# Designing a Helical Binder for Alkylhydroperoxidase

Target, alkylhydroperoxidase (possibly one domain of it): MKPRMIPSAELMPEVVQHIQGLYAAAFKGGVPPSTIALMHLRISQINGCSFCVASGSREALDRKETPERVYSVAAWREAPYYTNAERAALALAEAVTRIADRPDPVSDEVWNEARKYYDEKGMSALLIAIAITNVFNRFNVPLKTVAGTMPAPEQ

Starting binder, a 71-residue minibinder: SADREAARIPVKFVAMGMIKDRKLLKSIIKQLLSMGYDELGKALEELKKEEHPSKVKKAIEIVLDVYKELN

The predicted pose of the binder on its target:
């Protein structure tokens, strides 16, 4: 398997700086890194980004997440491995990712449940993290980036 | 910590081959410092002491080397 072309980040390297800046801003919002990692995995599963699921899973294990928390996230509603704050973040991540699927995609129920655990700055950090994961999925899926490998070979 | 998480971003991008230009890496580290990640160097040293895949270990060393050049 080969990617469709070299990564946009190689052709337009300034993109990396701006994405990094958004992540750095989000980390000031007090959201635990494990919550961001779980959202990343779930969003990437929804968008069908195999590269992002593989790299996100590897990174989560590198951060010492249990394997159960990593491979069960698609069934987070039923699985016993997540805190209520993590469940609220996952519900928000799913709803925001599917924003085009219905006219009021992020219900008051989903929003208000997250607000139990995250203040306005934390909610902003969640939204930034969700948006950035969707950006990576939208880069890698069209490029057919191969899971478990480096970015596209140099020309 | 937030500094450790901020440090992981450039490490990840270097390890993935998304940052190949040392000038870009310097700009990213300067950006992190300007955002108040004052313990970035400490965070990188702590990451270096942990077990990581070889590509990540190499990336940590590259990022730390650039950090030290700036400070």
């Amino acid at each position: 398997m080969k990617p469709r072309m070299i990564p946009s980040a190689e052709l337009m390297p300034e993109v990396v700086q701006h994405i990094q800046g958004l992540y750095a801003a989000a980390f000031k919002g007090g959201v635990p890194p494990s919550t961001i990692a779980l959202m990343h995995l779930r969003i990437s599963q929804i968008n069908g980004c195999s590269f992002c699921v593989a790299s996100g899973s590897r990174e989560a294990l590198d951060r010492k997440e249990t394997p159960e928390r990593v491979y069960s996230v698609a069934a987070w509603r039923e699985a016993p491995y997540y805190t209520n704050a993590e469940r609220a973040a996952l519900a928000l991540a799913e709803a925001v990712t599917r924003i085009a699927d219905r006219p009021d995609p992020v219900s008051d129920e989903v929003w208000n449940e997250a607000r139990k655990y995250y203040d306005e700055k934390g909610m902003s950090a969640l939204l930034i993290a969700i948006a950035i994961t969707n950006v990576f999925n939208r880069f890698n899926v069209p490029l057919k980036t191969v899971a478990g490998t480096m970015p596209a070979p140099e020309q | 910590s937030a500094d450790r998480e901020a440090a992981r971003i450039p490490v990840k991008f270097v390890a993935m081959g998304m940052i190949k230009d040392r000038k870009l890496l310097k700009s990213i580290i300067k950006q992190l410092l300007s955002m108040g990640y004052d313990e970035l160097g400490k965070a990188l040293e702590e990451l270096k002491k942990e077990e990581h895949p070889s590509k990540v270990k190499k990336a940590i060393e590259i990022v730390l080397d650039v950090y030290k050049e700036l400070n």

Every structure, contact and effect on binding described here is the output of a prediction model; none has been measured in a laboratory.

## Helix 1 along the target surface

The first candidate carries one edit, Ala15Ser, on the binder's helix 1. Ala15 sits at the edge of the interface, with only marginal contact to the target's Met150. The edit swaps a methyl group for a small polar hydroxymethyl group. It is predicted to be tolerated, ranking about level with the starting design, which stays the incumbent. Ser15 has the same marginal contact with Met150, so a small change here probably has little to act on.

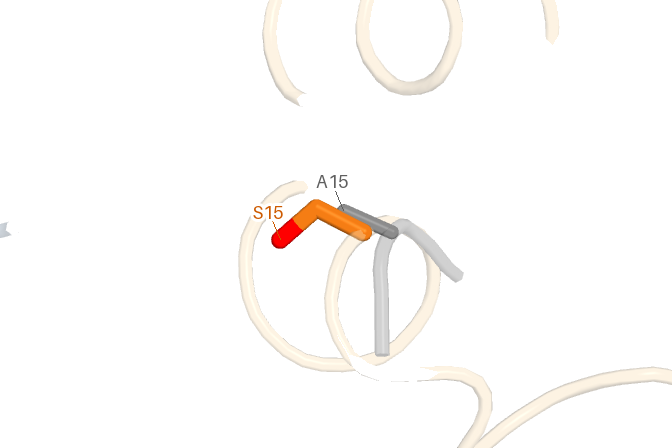
Close-up of Ala15Ser, with the old side chain in gray and the new one in orange; no target residue is close enough to be drawn. Here and below, any dashes link polar atoms that lie close in one sampled model; the text counts only contacts that most of the models share.

The next candidate combines Ile9Val on helix 1 with His52Asn in a binder loop. Ile9 lies against the target's Gln20, Tyr23 and Phe27, while His52 hydrogen-bonds to the target's Asp62. Together the edits rank worse, and the incumbent stays. The model does not settle on a reliable placement for this candidate, so there are no new contacts to interpret, and the pair cannot be split into a harmful and a harmless half.

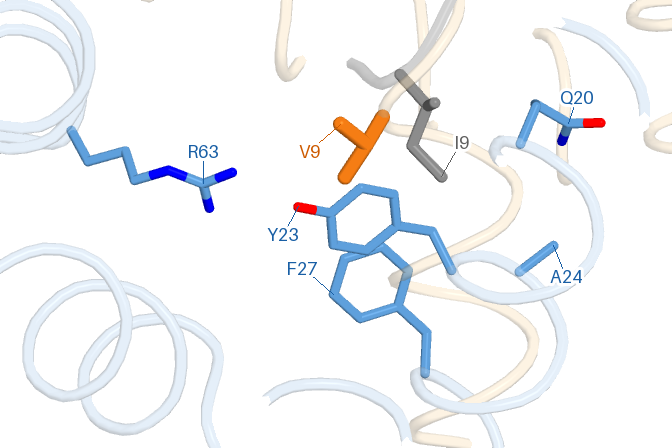
Close-up of Ile9Val, laid onto the earlier design's pose, with target residues Gln20, Tyr23, Ala24, Phe27 and Arg63.

Two more helix 1 edits come together: Ala6Val and Pro10Leu. Ala6 only grazes the target's Phe27, and Pro10 has no steady contact with the target. Predicted affinity is far higher, and this candidate becomes the incumbent. Val6 now lies against the target's Ala24 and Phe27, and its backbone hydrogen-bonds to Gln20; Leu10 rests on that same Gln20. Elsewhere, Ile9 gives up its contact with Gln20, while the binder's Ala2 gains one with Phe27. The likely reason is the added nonpolar surface facing the target, though the two edits' shares cannot be separated.

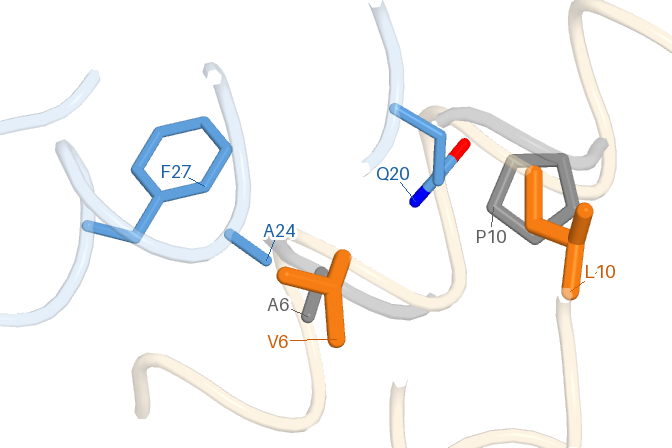
Close-up of Ala6Val and Pro10Leu, with target residues Gln20, Ala24 and Phe27.

## Helix 2 and the charged flank of helix 1

Attention moves to the binder's helix 2 with Ile28Ser. Ile28 covers the target's Gln17 and Gln20 with a branched nonpolar side chain. The edit is expected to reduce affinity, so the incumbent is kept. Ser28 no longer covers either glutamine, although its backbone now hydrogen-bonds to Gln20. Val6 loses its own backbone hydrogen bond to Gln20, and Leu10 loses its contact there. Serine is probably too small and polar to replace the nonpolar cover that isoleucine gives.

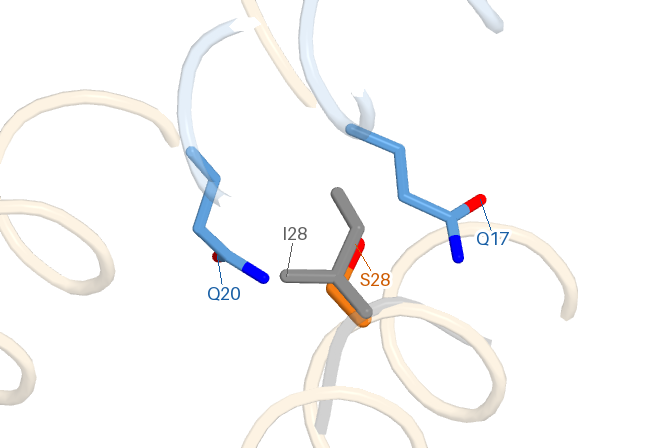
Close-up of Ile28Ser, with target residues Gln17 and Gln20.

The next candidate pairs Lys12Gln, on helix 1, with Met18Leu, in the loop that follows it. Lys12 forms a salt bridge with the target's Glu59, and Met18 rests on the target's Val16. The pair is expected to be a far weaker binder, and the incumbent stands. Gln12 keeps only slight contact with Glu59, and Leu18 only slight contact with Ala9 and Val16. The binder's Arg8 picks up a salt bridge with Glu59, evidently without making up the difference. Loss of the positive charge at position 12 is a plausible contributor, but the shorter reach of Leu18 may matter too.

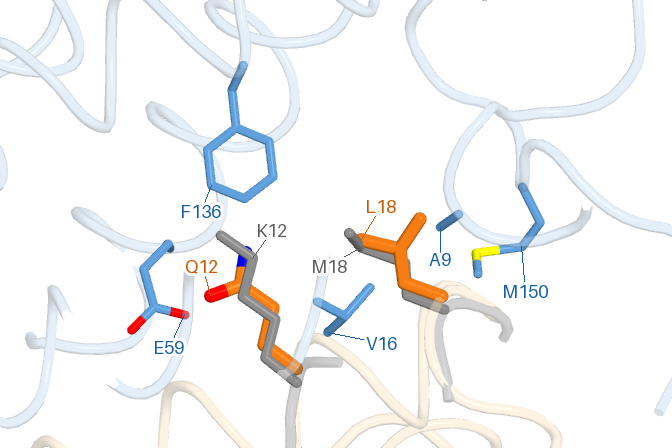
Close-up of Met18Leu and Lys12Gln, with target residues Ala9, Val16, Glu59, Phe136 and Met150.

## Helix 4 beside the target's C-terminal loop

Lys55Gln tests helix 4 of the binder, where Lys55 lies against the target's Pro151. The edit removes a positive charge but keeps a fairly long polar side chain. It ranks about the same, so the incumbent does not change. Gln55 touches the target's Met150 and Pro153, and its side chain hydrogen-bonds to the backbone of Pro151. These fresh contacts bring no predicted gain; this position seems able to use either a charged or a neutral polar side chain.

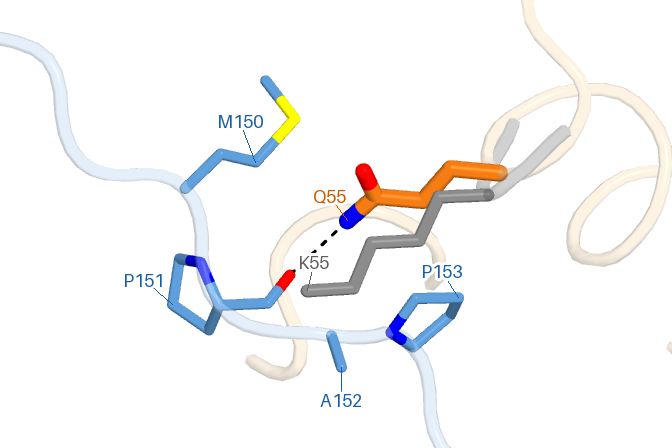
Close-up of Lys55Gln, with target residues Met150, Pro151, Ala152 and Pro153.

Two residues further on, Lys57Leu replaces a charged side chain with a nonpolar one. Lys57 has no steady contact with the target. Predicted affinity is essentially unchanged, and the incumbent remains. Leu57 makes no steady contact either, which fits the flat result: the residue appears to sit outside the working interface.

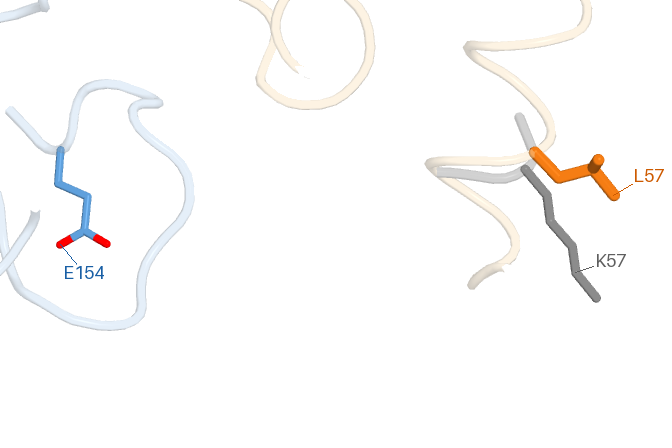
Close-up of Lys57Leu, with target residue Glu154.

## The two ends of the helical face

Back at the start of helix 1, the edit is Glu5Asp. Glu5 touches the target's Phe27 and Pro33 and forms a salt bridge with its Arg63. Aspartate keeps the negative charge on a shorter side chain. The change is predicted to be tolerated, with no clear gain or loss, and the incumbent stays. Asp5 still touches Phe27 and Pro33, but the salt bridge is no longer seen. Keeping a negative charge near Arg63 may be enough, even without that close pairing.

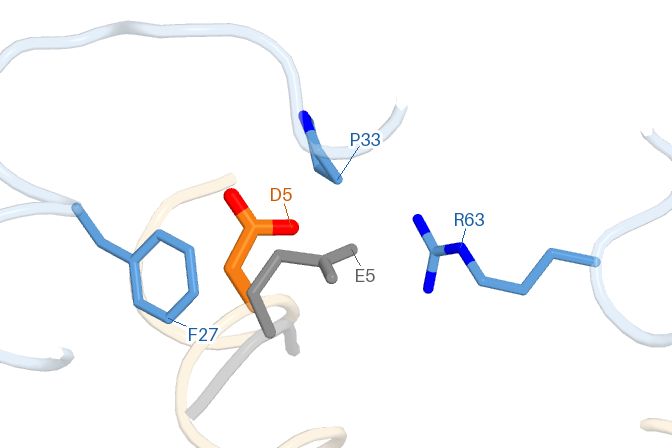
Close-up of Glu5Asp, with target residues Phe27, Pro33 and Arg63.

At the far end of helix 2, Met35Arg puts a long, positively charged side chain where a nonpolar one had been. Met35 lies against the target's Ala24 and Ala25, and its backbone hydrogen-bonds to Lys28. The edit is predicted to be highly damaging, so the incumbent is retained. Arg35 keeps the backbone hydrogen bond but loses both alanines, and the binder's Ser27 loses its backbone hydrogen bond to Gln17. A positive charge probably suits neither the small nonpolar alanines nor the nearby Lys28, which is also positive.

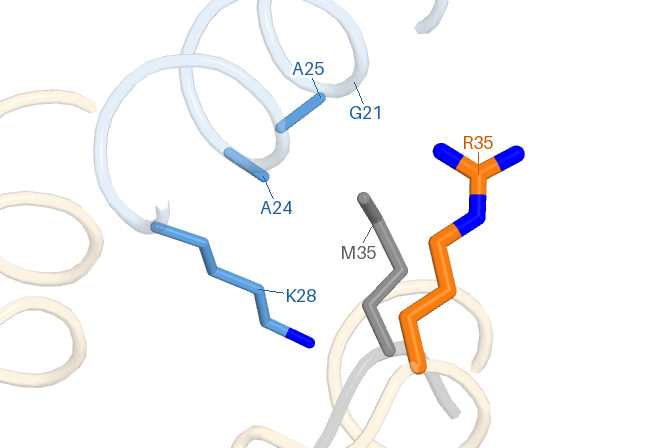
Close-up of Met35Arg, with target residues Gly21, Ala24, Ala25 and Lys28.

Ile9Val now returns, alone and in the improved background. In this incumbent, Ile9 touches the target's Tyr23 and Phe27 but not Gln20. Valine is one methylene group smaller and equally nonpolar. The edit is expected to enhance affinity, and the candidate becomes the incumbent. Val9 touches the same two aromatic residues, so the contacts do not explain the gain. The result does show that this edit need not be harmful, though the earlier pairing with His52Asn was tried in a different background.

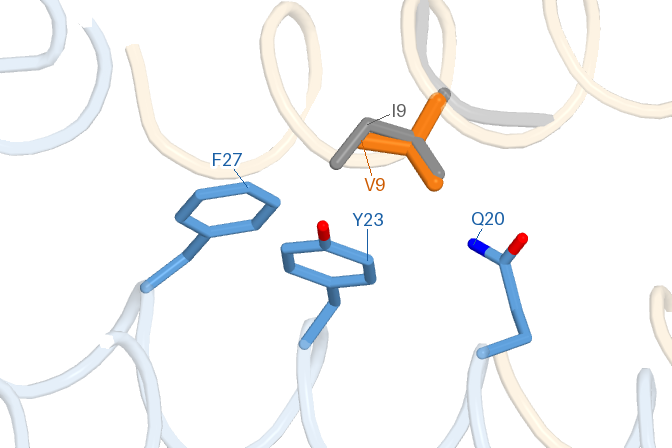
Close-up of Ile9Val, with target residues Gln20, Tyr23 and Phe27.

Two larger aromatic side chains come next: Met18Tyr in the loop and Leu24Trp on helix 2. Met18 rests on the target's Val16 and Phe136, and Leu24 on its Pro13. The candidate ranks worse, leaving the incumbent in place. Tyr18 now meets Pro7, Ala9 and Val16 but has lost Phe136, while Trp24 reaches Glu14 and Gln17 as well as Pro13. There is more contact overall, so the contacts listed do not account for the decline. Bulk may be costly at one or both positions, but the pair does not show which.

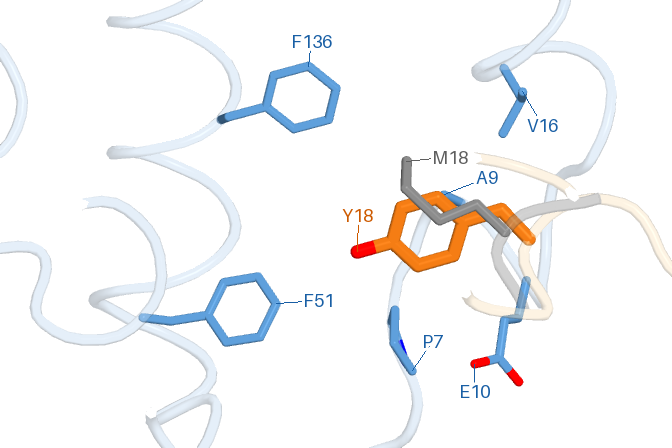
Close-up of Met18Tyr, with target residues Pro7, Ala9, Glu10, Val16, Phe51 and Phe136.

## The nonpolar and charged positions of helix 1

Val9Met and Leu10Ile rework two neighbors on helix 1. Val9 touches the target's Tyr23 and Phe27; Leu10 lies on Gln20. Predicted affinity is far lower, and the incumbent holds. Met9 adds contact with Gln20, but Ile10 only just reaches that residue. Val6 also loses its backbone hydrogen bond to Gln20. All four side chains are nonpolar, so polarity is unlikely to be the issue; size and shape are likelier, with the blame unassigned.

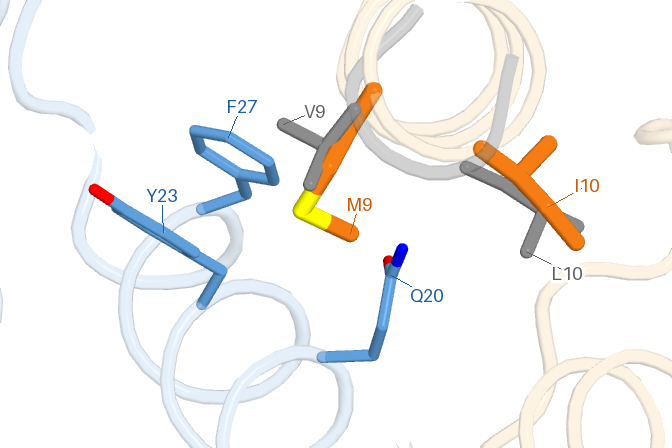
Close-up of Val9Met and Leu10Ile, with target residues Gln20, Tyr23 and Phe27.

Glu5Tyr then replaces the acid that pairs with the target's Arg63 with a neutral aromatic residue. The old side chain also touches Phe27 and Pro33. This candidate is expected to be a weaker binder, so the incumbent stays. Tyr5 keeps both nonpolar contacts but cannot supply the negative charge. Set beside the tolerated Glu5Asp, this suggests that the charge near Arg63 counts for more than the exact side chain.

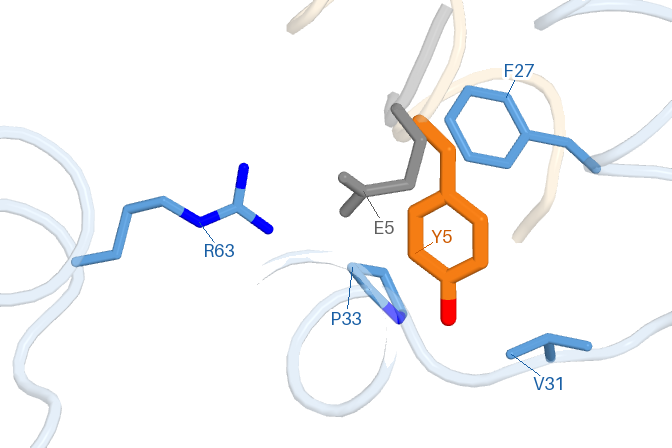
Close-up of Glu5Tyr, with target residues Phe27, Val31, Pro33 and Arg63.

Leu10Ile appears again, now with Lys12Glu. Leu10 lies on the target's Gln20, and Lys12 forms the salt bridge with Glu59. The pair ranks far worse, and the incumbent is unchanged. No dependable placement emerges, so new contacts cannot be read. Glu12 would set a negative charge near the target's own Glu59, a likely source of repulsion, but Leu10Ile may share the responsibility.

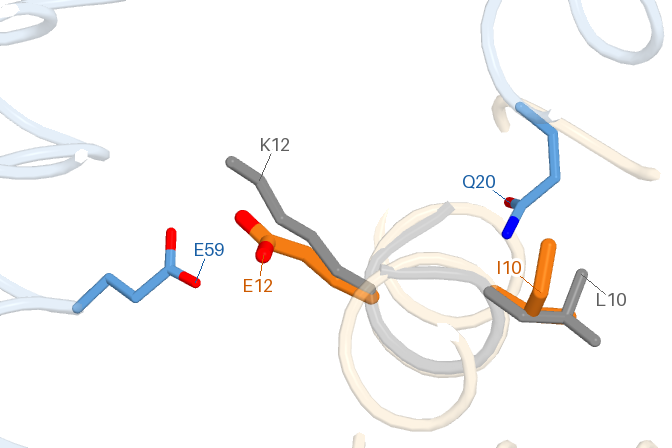
Close-up of Lys12Glu and Leu10Ile, laid onto the earlier design's pose, with target residues Gln20 and Glu59.

The next candidate joins Glu5Asp to Arg8Lys. Glu5 has its contacts with Phe27, Pro33 and Arg63, while Arg8 sits near Arg63, a target residue of like charge. The combination is predicted to be damaging, and the incumbent remains. Asp5 now touches only Phe27, and Lys8 still places a positive charge near Arg63. Met16 and Leu32 of the binder also lose their contacts with Phe51 and Gln20. Swapping one positive residue for another does not relieve the like-charge pairing, but the decline cannot be pinned on either edit.

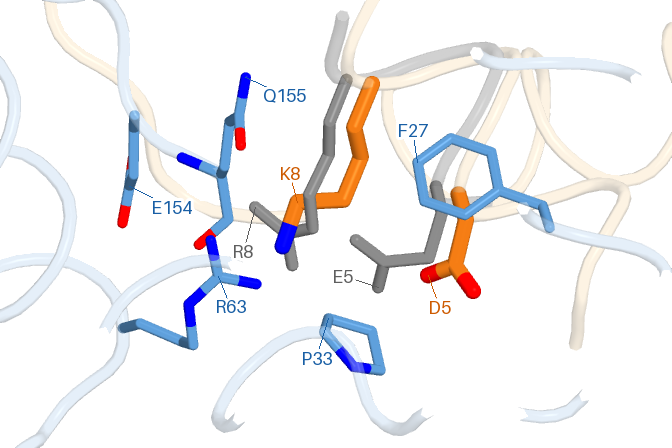
Close-up of Glu5Asp and Arg8Lys, with target residues Phe27, Pro33, Arg63, Glu154 and Gln155.

## Helix 2 over Gln17 and Gln20

Leu32Asp changes a nonpolar residue on helix 2 to an acidic one. Leu32 lies against the target's Gln20, a polar partner. Predicted affinity is higher, and this candidate becomes the incumbent. Asp32 stays against Gln20 and adds a hydrogen bond to it. Nearby, Ile28 gains contact with Val16, and the side chain of Gln31 hydrogen-bonds to the backbone of Gln17. A polar side chain probably suits Gln20 better at this spot than leucine does.

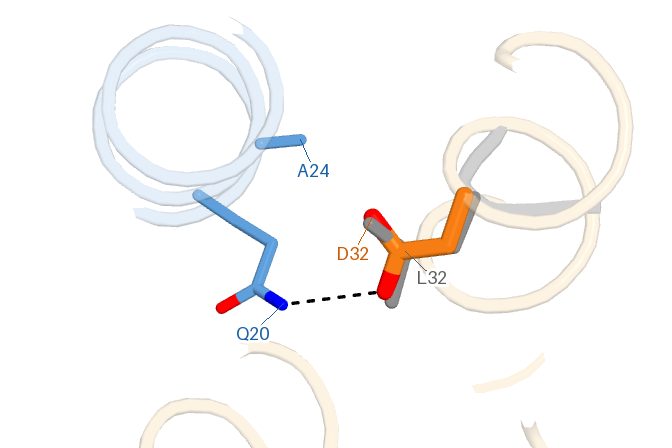
Close-up of Leu32Asp, with target residues Gln20 and Ala24.

Two arginines are introduced together: Ile28Arg on helix 2 and Lys55Arg on helix 4. Ile28 covers the target's Val16, Gln17 and Gln20; Lys55 touches Ala152 and Pro153. The candidate is expected to be a far weaker binder, and the incumbent is kept. The model gives no trustworthy placement. Ile28Arg is the more drastic change, trading nonpolar cover for a long charged chain, whereas Lys55Arg preserves charge. That makes position 28 the likelier source of trouble, though the pair does not prove it.

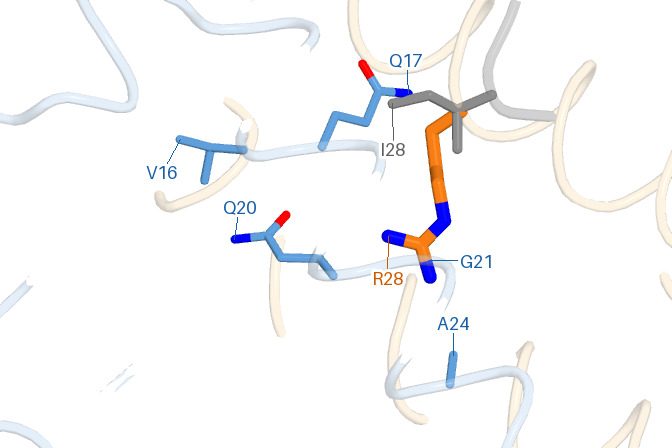
Close-up of Ile28Arg, with target residues Val16, Gln17, Gln20, Gly21 and Ala24.

Gln31Glu alters helix 2 by little more than a charge. The side chain of Gln31 hydrogen-bonds to both the side chain and the backbone of the target's Gln17, and lies against it. The edit ranks far worse, so the incumbent stays. Glu31 keeps a hydrogen bond to Gln17 but loses the one to its backbone, along with the close contact. Val6 also loses its backbone hydrogen bond to Gln20. A neutral amide probably fits this spot better than a negative charge, even though Asp32 is favorable next door.

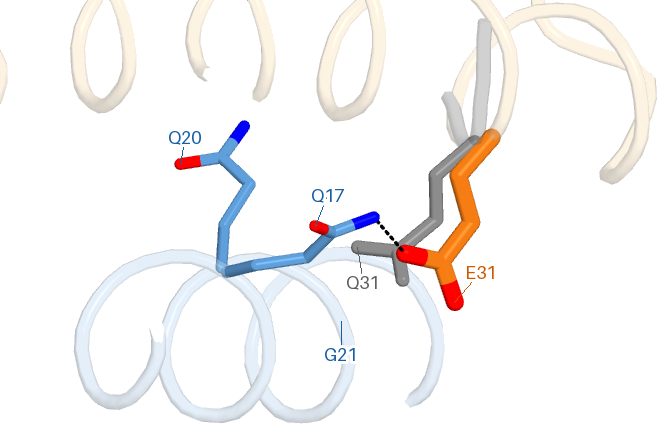
Close-up of Gln31Glu, with target residues Gln17, Gln20 and Gly21.

The last candidate combines Ala2Ser, near the start of helix 1, with Asp32Tyr on helix 2. Ala2 touches the target's Phe27; Asp32 lies against Gln20 and hydrogen-bonds to it. Predicted affinity is far lower, and the incumbent is not replaced. Ser2 still touches Phe27, and Tyr32 keeps the Gln20 hydrogen bond while adding contact with Ala24. Yet Val6 and Leu10 lose their contacts with Gln20, and Met18 loses Val16. The bulk of tyrosine may disturb these neighbors, but Ala2Ser was not tested separately.

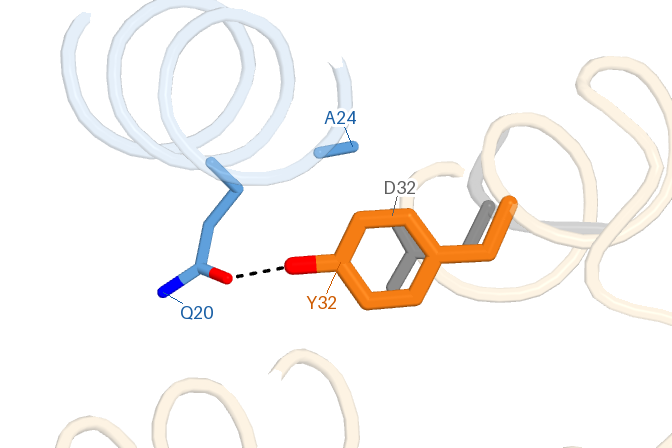
Close-up of Asp32Tyr, with target residues Gln20 and Ala24.

## What this target wants from a binder

The best design overall is the incumbent left by Leu32Asp. It also carries Ala6Val, Pro10Leu and Ile9Val, and is predicted to bind far more strongly than the starting design.

Final binder: SADREVARVLVKFVAMGMIKDRKLLKSIIKQDLSMGYDELGKALEELKKEEHPSKVKKAIEIVLDVYKELN

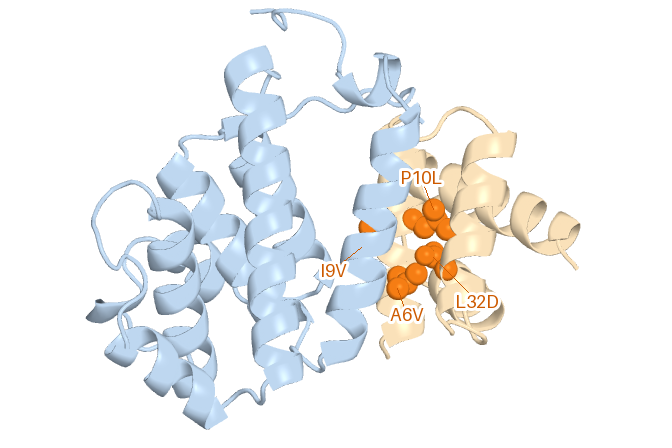
The whole final complex, with the target in pale blue, the binder in pale orange, and the side chains that differ from the start shown as orange spheres.

The predictions favor a compact nonpolar strip on helix 1, facing the target's Gln20, Tyr23, Ala24 and Phe27. Valine at 6 and leucine at 10 arrived together, so their separate value is unknown. Valine at 9 is preferred to isoleucine in the improved background. Isoleucine at 10 is best avoided for now, though it was tried only alongside other edits.

Charge should match the target's local charge. An acid at 5 suits Arg63, with glutamate and aspartate similar when changed alone. Lysine at 12 suits Glu59; neutral and acidic replacements both fared badly, but always in pairs.

On helix 2, the predictions favor isoleucine at 28, neutral glutamine at 31, aspartate at 32 and methionine at 35. Serine at 28, glutamate at 31 and arginine at 35 are each unfavorable on their own. Tyrosine at 32 is a doubtful choice, having been tried only with Ala2Ser. Methionine at 18 also seems worth keeping, although its replacements were never isolated.

Positions 15, 55 and 57 tolerate the single edits tried, so they offer room for change but little sign of gain. The broader lesson is to judge a side chain by its fit to its particular neighbors: added contacts alone do not ensure a better predicted binder.